# Design review: a minibinder against a SnoaL-like domain-containing protein

Target, a SnoaL-like domain-containing protein from Sordariomycetes: MHFSVLVNAAFASSALSMPSLASAIAPRQESACLTRAEAKDIVDIYVQLIANYTDDVCAKYCASNFVDRSDSINTFIFTPLREPTFATKEIFMSAQNANPPFPVVLDSIDAIDCEAVALHWHTTFGAANLPSKGITIIGTTKREGYAQINSLDVEFNSLI

Starting binder, 65 residues: SNKEEEKKEIKIKLKIALLSLAFIIILLADELAETEDEETKKEIEEIIEELMPIREKIKNELFKI

Predicted structure:
Amino acid sequence: MHFSVLVNAAFASSALSMPSLASAIAPRQESACLTRAEAKDIVDIYVQLIANYTDDVCAKYCASNFVDRSDSINTFIFTPLREPTFATKEIFMSAQNANPPFPVVLDSIDAIDCEAVALHWHTTFGAANLPSKGITIIGTTKREGYAQINSLDVEFNSLI
Amino acid sequence: SNKEEEKKEIKIKLKIALLSLAFIIILLADELAETEDEETKKEIEEIIEELMPIREKIKNELFKI
Repeated sequence: MHFSVLVNAAFASSALSMPSLASAIAPRQESACLTRAEAKDIVDIYVQLIANYTDDVCAKYCASNFVDRSDSINTFIFTPLREPTFATKEIFMSAQNANPPFPVVLDSIDAIDCEAVALHWHTTFGAANLPSKGITIIGTTKREGYAQINSLDVEFNSLI
Repeated sequence: SNKEEEKKEIKIKLKIALLSLAFIIILLADELAETEDEETKKEIEEIIEELMPIREKIKNELFKI
């Protein structure tokens, strides 16, 4: 997955729409909760993991309890629905190393919670005008003094 | 056991291969939708048709394990 990442414009839009929803939830411990800046960084890391994957980034930012779930992908690979698509970070890393980049264009960051961030994205394959749009919920945990990804829940419309 | 671990590793590799094949088919379908040249369309369609039995074979190996 080696595509240019087009994240900058979406970050500005997401920051304006999300903080009020996140702040309405019960008080959080500062050390446990994502700040707005950390949430934006996590989304950028997620896009990088899909569109411009390197082992070093996942080694640092994929938590030891990482799991990747997508029934959209499960359909393609004959994994039963509702089961983890890639159950560990090592399996996810193997999948990313074996596959060409999956393009991701960030559309918006829609919600920021203490240990989660939600985003909309779309993809363009080759010269295609056949869009696929997706939603990702990134689960996070702070470990070793910084935010790490411990879950991905990804759904998108199948291409034709 | 080592046999069980080997089965898990093979299963993972087959699933990753199915994902790679899905991406190839999607990219070819995207190009098919964009191209206007009839001979190029036929060539892409033939490639997709050749990939479908391979996908089925990989699926069948996955289910044997």

The site is largely nonpolar. Target helices contribute Ile73, Phe76, Ile77, Ile91, Ser94, Ala95 and Ala98, while loops supply Phe78 to Pro80, Phe86, Asn99 to Pro103, Thr124 and Phe125. All mutations are in the two-helix binder, and each variant is built on and compared with the best design so far. The structures, like every gain, loss and neutral result, are computed rather than measured.

## Ile16Tyr/Ala22Trp

Ile16Tyr/Ala22Trp is predicted to be deleterious. It puts bulky aromatics on helix 1, but neither the starting binder nor this variant docks reliably, so contacts cannot explain the result. The starting design stays.

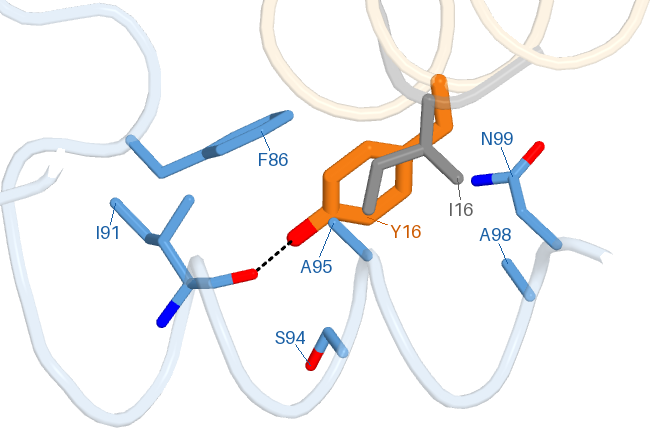
Ile16Tyr near target Ile91, Ser94 and Ala95, with the old side chain gray, the new one orange and target residues blue. These views use one predicted model apiece and draw its polar contacts as dashes; the text counts only contacts that most of the models share.

## Arg55Gln/Leu62Glu

On helix 2, Arg55Gln/Leu62Glu is computed to be unfavorable and is dropped. The binder becomes more negative and loses a hydrophobic side chain, while its placement remains too uncertain to interpret.

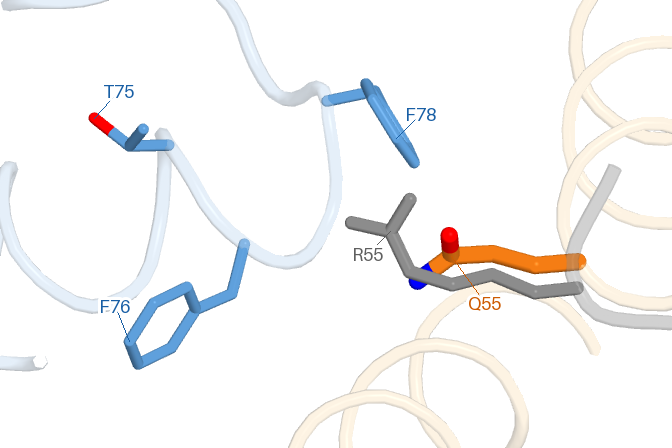
Arg55Gln with target Thr75, Phe76 and Phe78.

## Ile24Arg/Ile47Ala

Predicted binding is stronger with Ile24Arg/Ile47Ala, and both mutations are kept. The binder now takes a defined position, although neither Arg24 on helix 1 nor Ala47 on helix 2 touches the target consistently. The benefit may be indirect and cannot be assigned to either alone.

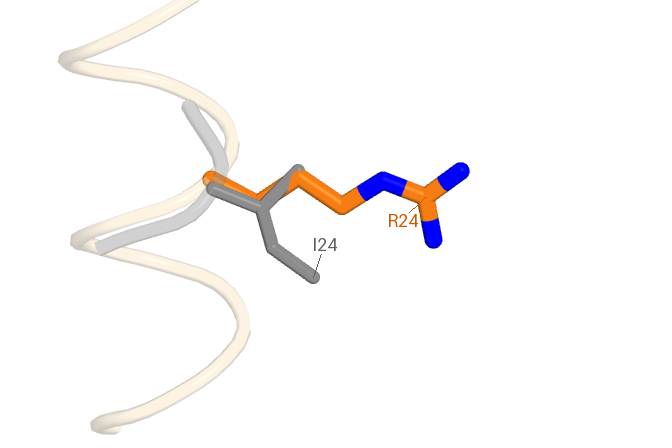
Ile24Arg, with no target residue close enough to draw.

## Ile16Gln/Asp30Ile

Ile16Gln/Asp30Ile weakens predicted binding and is set aside. Beforehand, helix 1 rests Ile16 against target Ser94 and Ala95, and Asp30 against target Phe125. Afterward, the binder has no reliable placement. Polar glutamine may suit the Ala95 surface poorly, but the mutation at 30 could also be responsible.

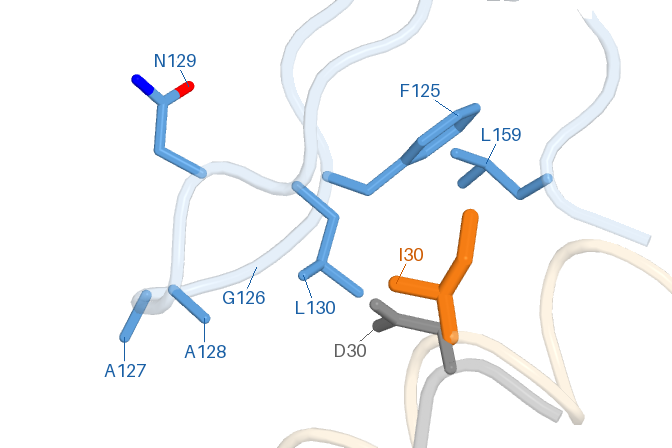
Asp30Ile with target Phe125 through Leu130.

## Glu49Ala

Glu49Ala is predicted to be neutral. Neither side chain at this helix 2 position holds a target contact, consistent with the charge mattering little. Glu49 stays.

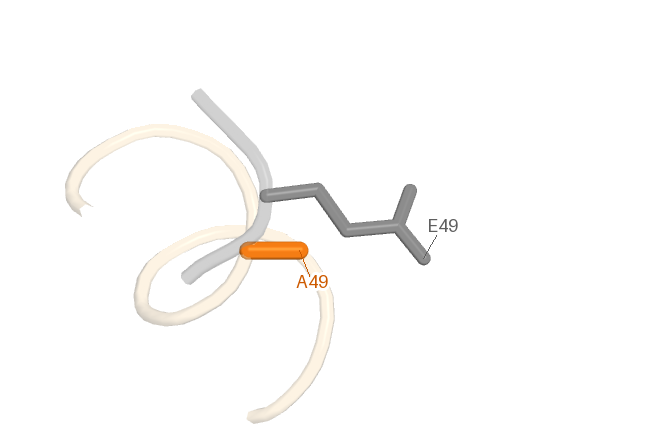
Glu49Ala, with no target residue in drawing range.

## Asp30Met/Arg55Gln

Asp30Met/Arg55Gln is computed to be unfavorable and is not kept. In the best design so far, binder Asp30 meets target Phe125 and binder Arg55 lies against target Phe78; the variant no longer docks convincingly. Both variants containing Arg55Gln fare worse, though neither isolates it.

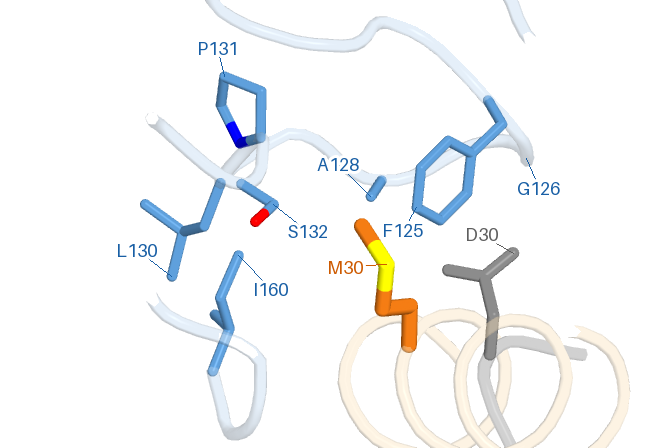
Asp30Met near target Phe125, Gly126 and Leu130.

## Phe23Tyr/Phe63Tyr

Predicted binding is essentially unchanged by Phe23Tyr/Phe63Tyr. Binder Tyr23 keeps the contact with target Phe102 and adds Asn99, while binder residue 63 stays against target Phe78. The added hydroxyls seem tolerated without helping, and the phenylalanines remain.

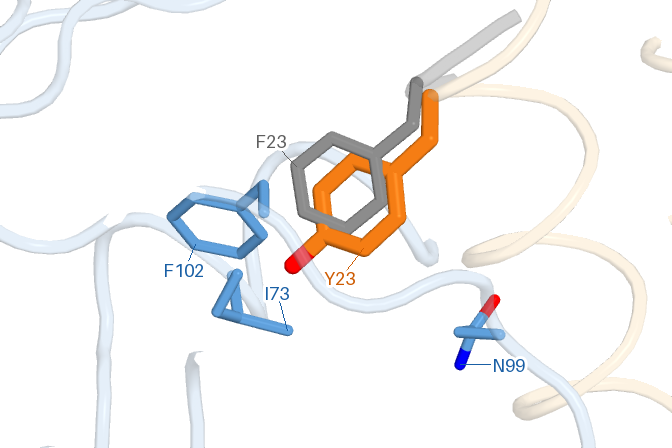
Phe23Tyr with target Ile73, Asn99 and Phe102.

## Leu18Phe/Asp30Met

Leu18Phe/Asp30Met is computed to be neutral and is not adopted. Binder Phe18 reaches target Phe76 as well as leucine's partners, Ile77 and Phe78, and binder Met30 stays on target Phe125. Nearby, binder Leu19 gains nonpolar packing, but binder Ser20 loses its hydrogen bond to target Asn99 and binder Ala22 leaves target Phe76. Gains and losses may cancel.

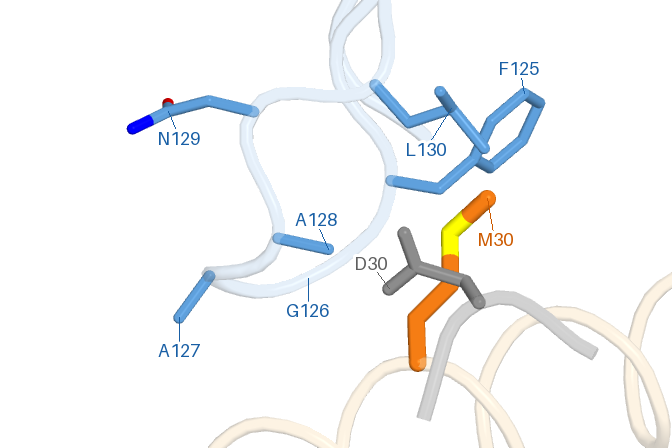
Asp30Met beside target Phe125 through Leu130.

## Ser20Ala

Ser20Ala is predicted to be strongly beneficial and is carried forward. On helix 1, serine's hydrogen bond to target Asn99 gives way to alanine packing against target Ala98. Binder Leu19 gains target Phe76 and Ile77, and binder Phe23 also reaches Phe76, while binder Ile26, Leu27 and Arg55 lose target Ile160, Phe125 and Phe78, respectively.

Alanine favors helices and has no hydroxyl to strip of water, so it plausibly seats the helix better on this nonpolar surface. A hydrogen bond does not always repay the cost of burying a polar group.

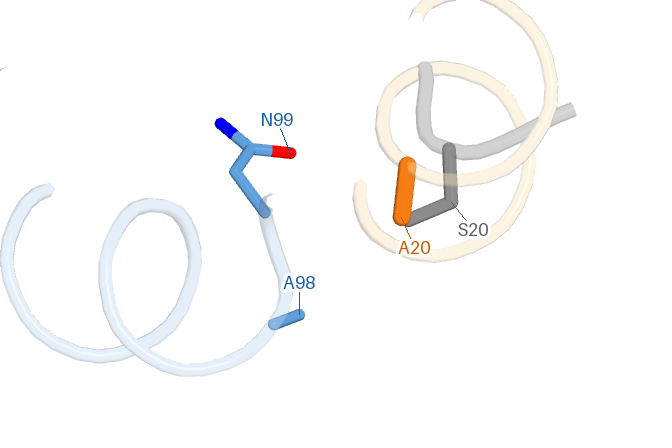
Ser20Ala with target Ala98 and Asn99.

## Leu19Phe/Leu27Met

With Leu19Phe/Leu27Met, predicted binding is weaker, so both leucines stay. Binder Leu19 nestles among target Ile73, Phe76, Ile77, Phe86 and Asn99; phenylalanine gains Ala95 but gives up Phe76 and Ile77. Binder residue 27 keeps target Pro100 and trades Phe102 for Phe125. Binder Arg55 also loses a hydrogen bond to the target Phe76 backbone. A rigid ring may fit poorly at 19, although its effect is not isolated.

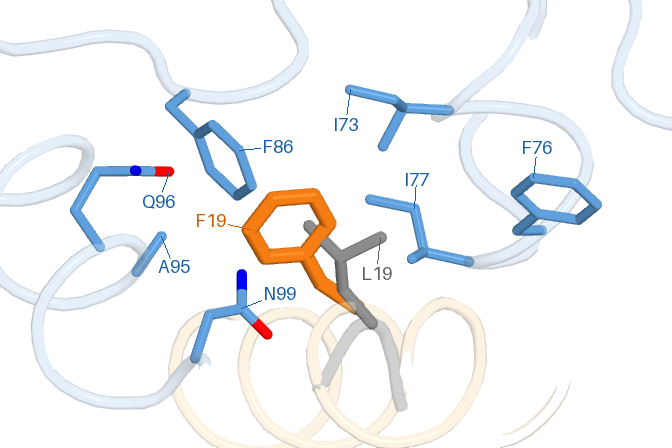
Leu19Phe among target Ile73, Phe76, Ile77, Phe86 and Ala95.

## Leu18Tyr/Asp30Val

Leu18Tyr/Asp30Val is computed to be highly unfavorable and is discarded. Before mutation, binder Leu18 covers target Ile77 and Phe78, while binder Asp30 lies against target Phe125 and Gly126 and hydrogen-bonds to the Gly126 backbone. The variant has no dependable binding mode. Valine's side chain cannot make that bond and suits helices poorly, and tyrosine may bury a hydroxyl; either could contribute.

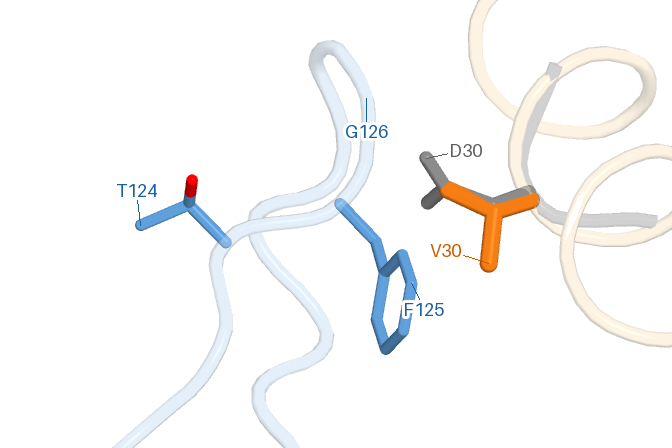
Asp30Val, overlaid on the earlier design's pose, with target Thr124, Phe125 and Gly126.

## Lys15Arg/Phe23Leu

Lys15Arg/Phe23Leu strengthens predicted binding and becomes the best design so far. Binder Arg15 preserves lysine's packing with target Ile77 and hydrogen bond to Thr79, adding packing against Thr79 and a hydrogen bond to the Phe78 backbone. Its branched guanidinium group can donate in several directions, which may suit this loop.

Binder Leu23 keeps target Asn99, Pro100 and Phe102 but lacks phenylalanine's reach to Ile73 and Phe76. Binder Ile26 gains target Phe102, and binder Leu19 loses target Phe76. The credit belongs to the pair.

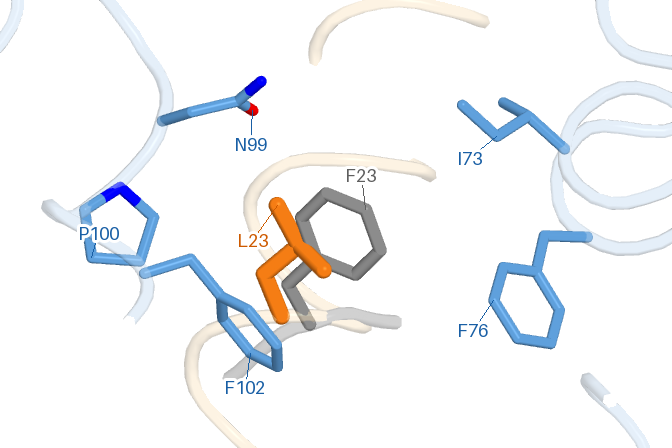
Phe23Leu with target Ile73, Phe76, Asn99, Pro100 and Phe102.

## Arg24Trp/Asp30Phe

Arg24Trp/Asp30Phe is predicted to be deleterious and is dropped. Where binder Arg24 only grazes target Pro100, tryptophan packs against it and hydrogen-bonds to the Ala98 backbone. Binder Phe30 still meets target Phe125 but loses aspartate's bond to Gly126. That loss, or the added bulk, may outweigh the new contacts.

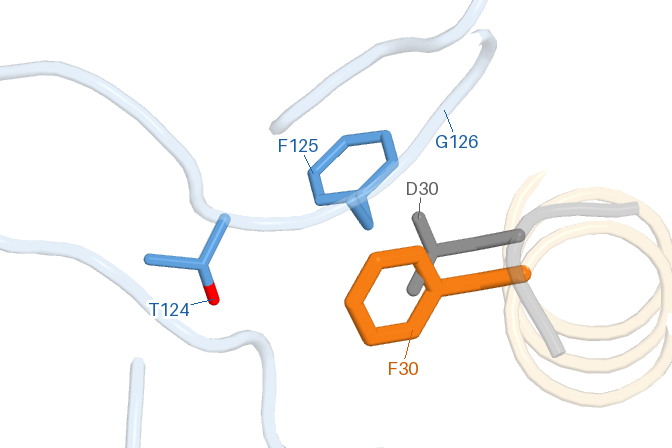
Asp30Phe with target Thr124, Phe125 and Gly126.

## Arg15Phe/Asp30Asn

Predicted binding is much weaker with Arg15Phe/Asp30Asn, which is rejected. The binder can no longer be placed with confidence. Phenylalanine cannot replace arginine's hydrogen bonds to target Phe78 and Thr79, and asparagine may be a poorer partner than aspartate for the target Gly126 backbone. Polar attachments at both ends of the interface may thus suffer together.

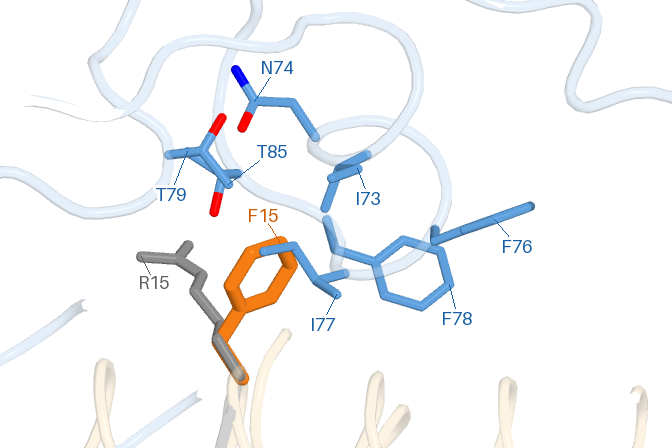
Arg15Phe, overlaid on the earlier design's pose, near target Ile77, Phe78 and Thr79.

## Ala22Ile/Glu34Lys

Ala22Ile/Glu34Lys is computed to be favorable, and both mutations are retained. Binder Ala22 has no persistent contact at this stage, whereas the larger isoleucine reaches target Phe76. Binder residue 34 merely brushes the target, at Gly126 before and Thr124 after. Binder Leu19 loses target Asn99, and binder Arg55 its bond to the target Phe76 backbone. New nonpolar packing is a plausible cause of the gain, but the charge reversal may also matter.

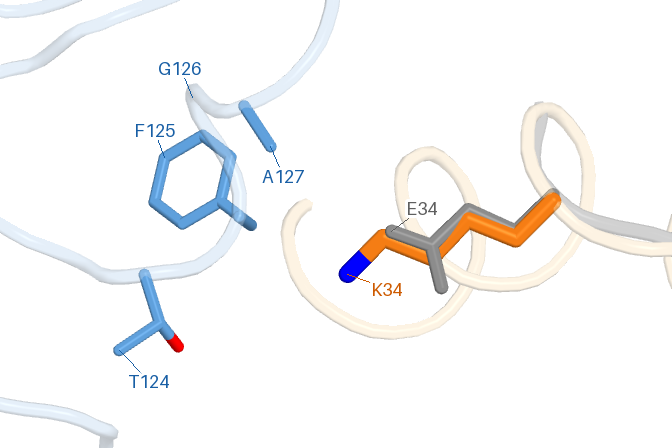
Glu34Lys with target Thr124 through Ala127.

## Leu28Ala/Ile44Leu

Leu28Ala/Ile44Leu leaves predicted binding about the same. These positions, one on each helix, make no lasting target contact before or after, which may explain the tolerance. Neither mutation is kept.

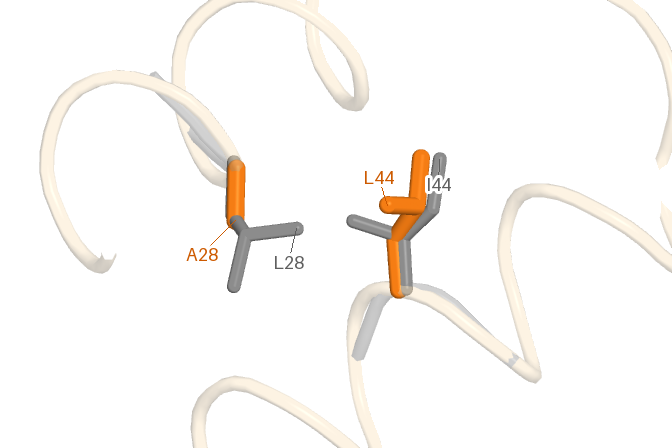
Leu28Ala/Ile44Leu, with no target residue near enough to show.

## Thr35Ser/Lys57Ala

Thr35Ser/Lys57Ala is predicted to be neutral and is not carried forward. Neither loop position 35 nor helix 2 position 57 engages the target steadily in either form. Binder Ala33 picks up target Gly126 without evident benefit.

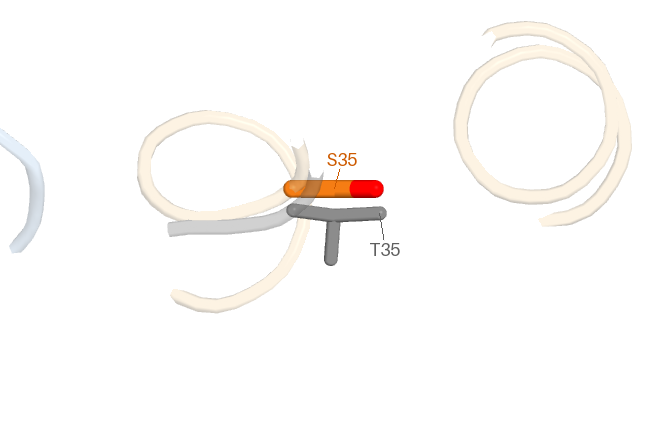
Thr35Ser, with no target residue close enough to draw.

## The final design and what the target wants

The overall best design is: SNKEEEKKEIKIKLRIALLALILRIILLADELAKTEDEETKKEIEEAIEELMPIREKIKNELFKI

It carries Lys15Arg/Ser20Ala/Ala22Ile/Phe23Leu/Ile24Arg/Glu34Lys. Its predicted binding is far stronger than that of the starting design, and its interface is modelled with confidence.

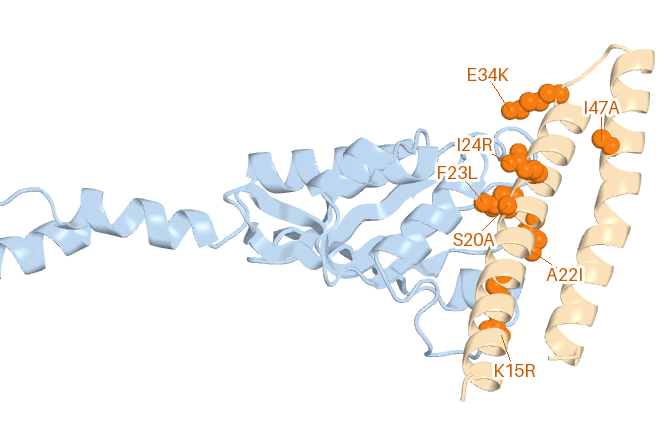
The final complex, with the target pale blue, the binder pale orange and side chains that differ from the start as orange spheres.

The predictions favor a mostly aliphatic face on binder helix 1. The clearest preference is for small, nonpolar Ala20 over serine: it fits against target Ala98 while its backbone hydrogen-bonds to Asn99. Around it, binder Leu19 sits among target Ile73, Ile77 and Phe86, and binder Ile22 covers target Phe76. Binder Ile12 and Ile16 line the target's Ile91 to Ala95 stretch, and binder Leu23, Ile26 and Leu27 gather around target Phe102. Binder Leu18 joins Lys59 and Phe63 of helix 2 at target Phe78.

At the edges, the predictions favor polar side chains. Binder Arg15 donates hydrogen bonds to target Thr79 and the Phe78 backbone, and in the final model binder Arg24 bonds to the target Ala98 backbone. Binder Asp30, against target Phe125, is worth keeping, although its Gly126 bond appears only in some models and methionine is tolerated in one pairing.

The predictions argue against new aromatic bulk on helix 1, which is neutral at best, and against removing the polar groups at 15 and 30 together. Both cautions rest on paired mutations. Changes away from the interface are mostly computed to be neutral.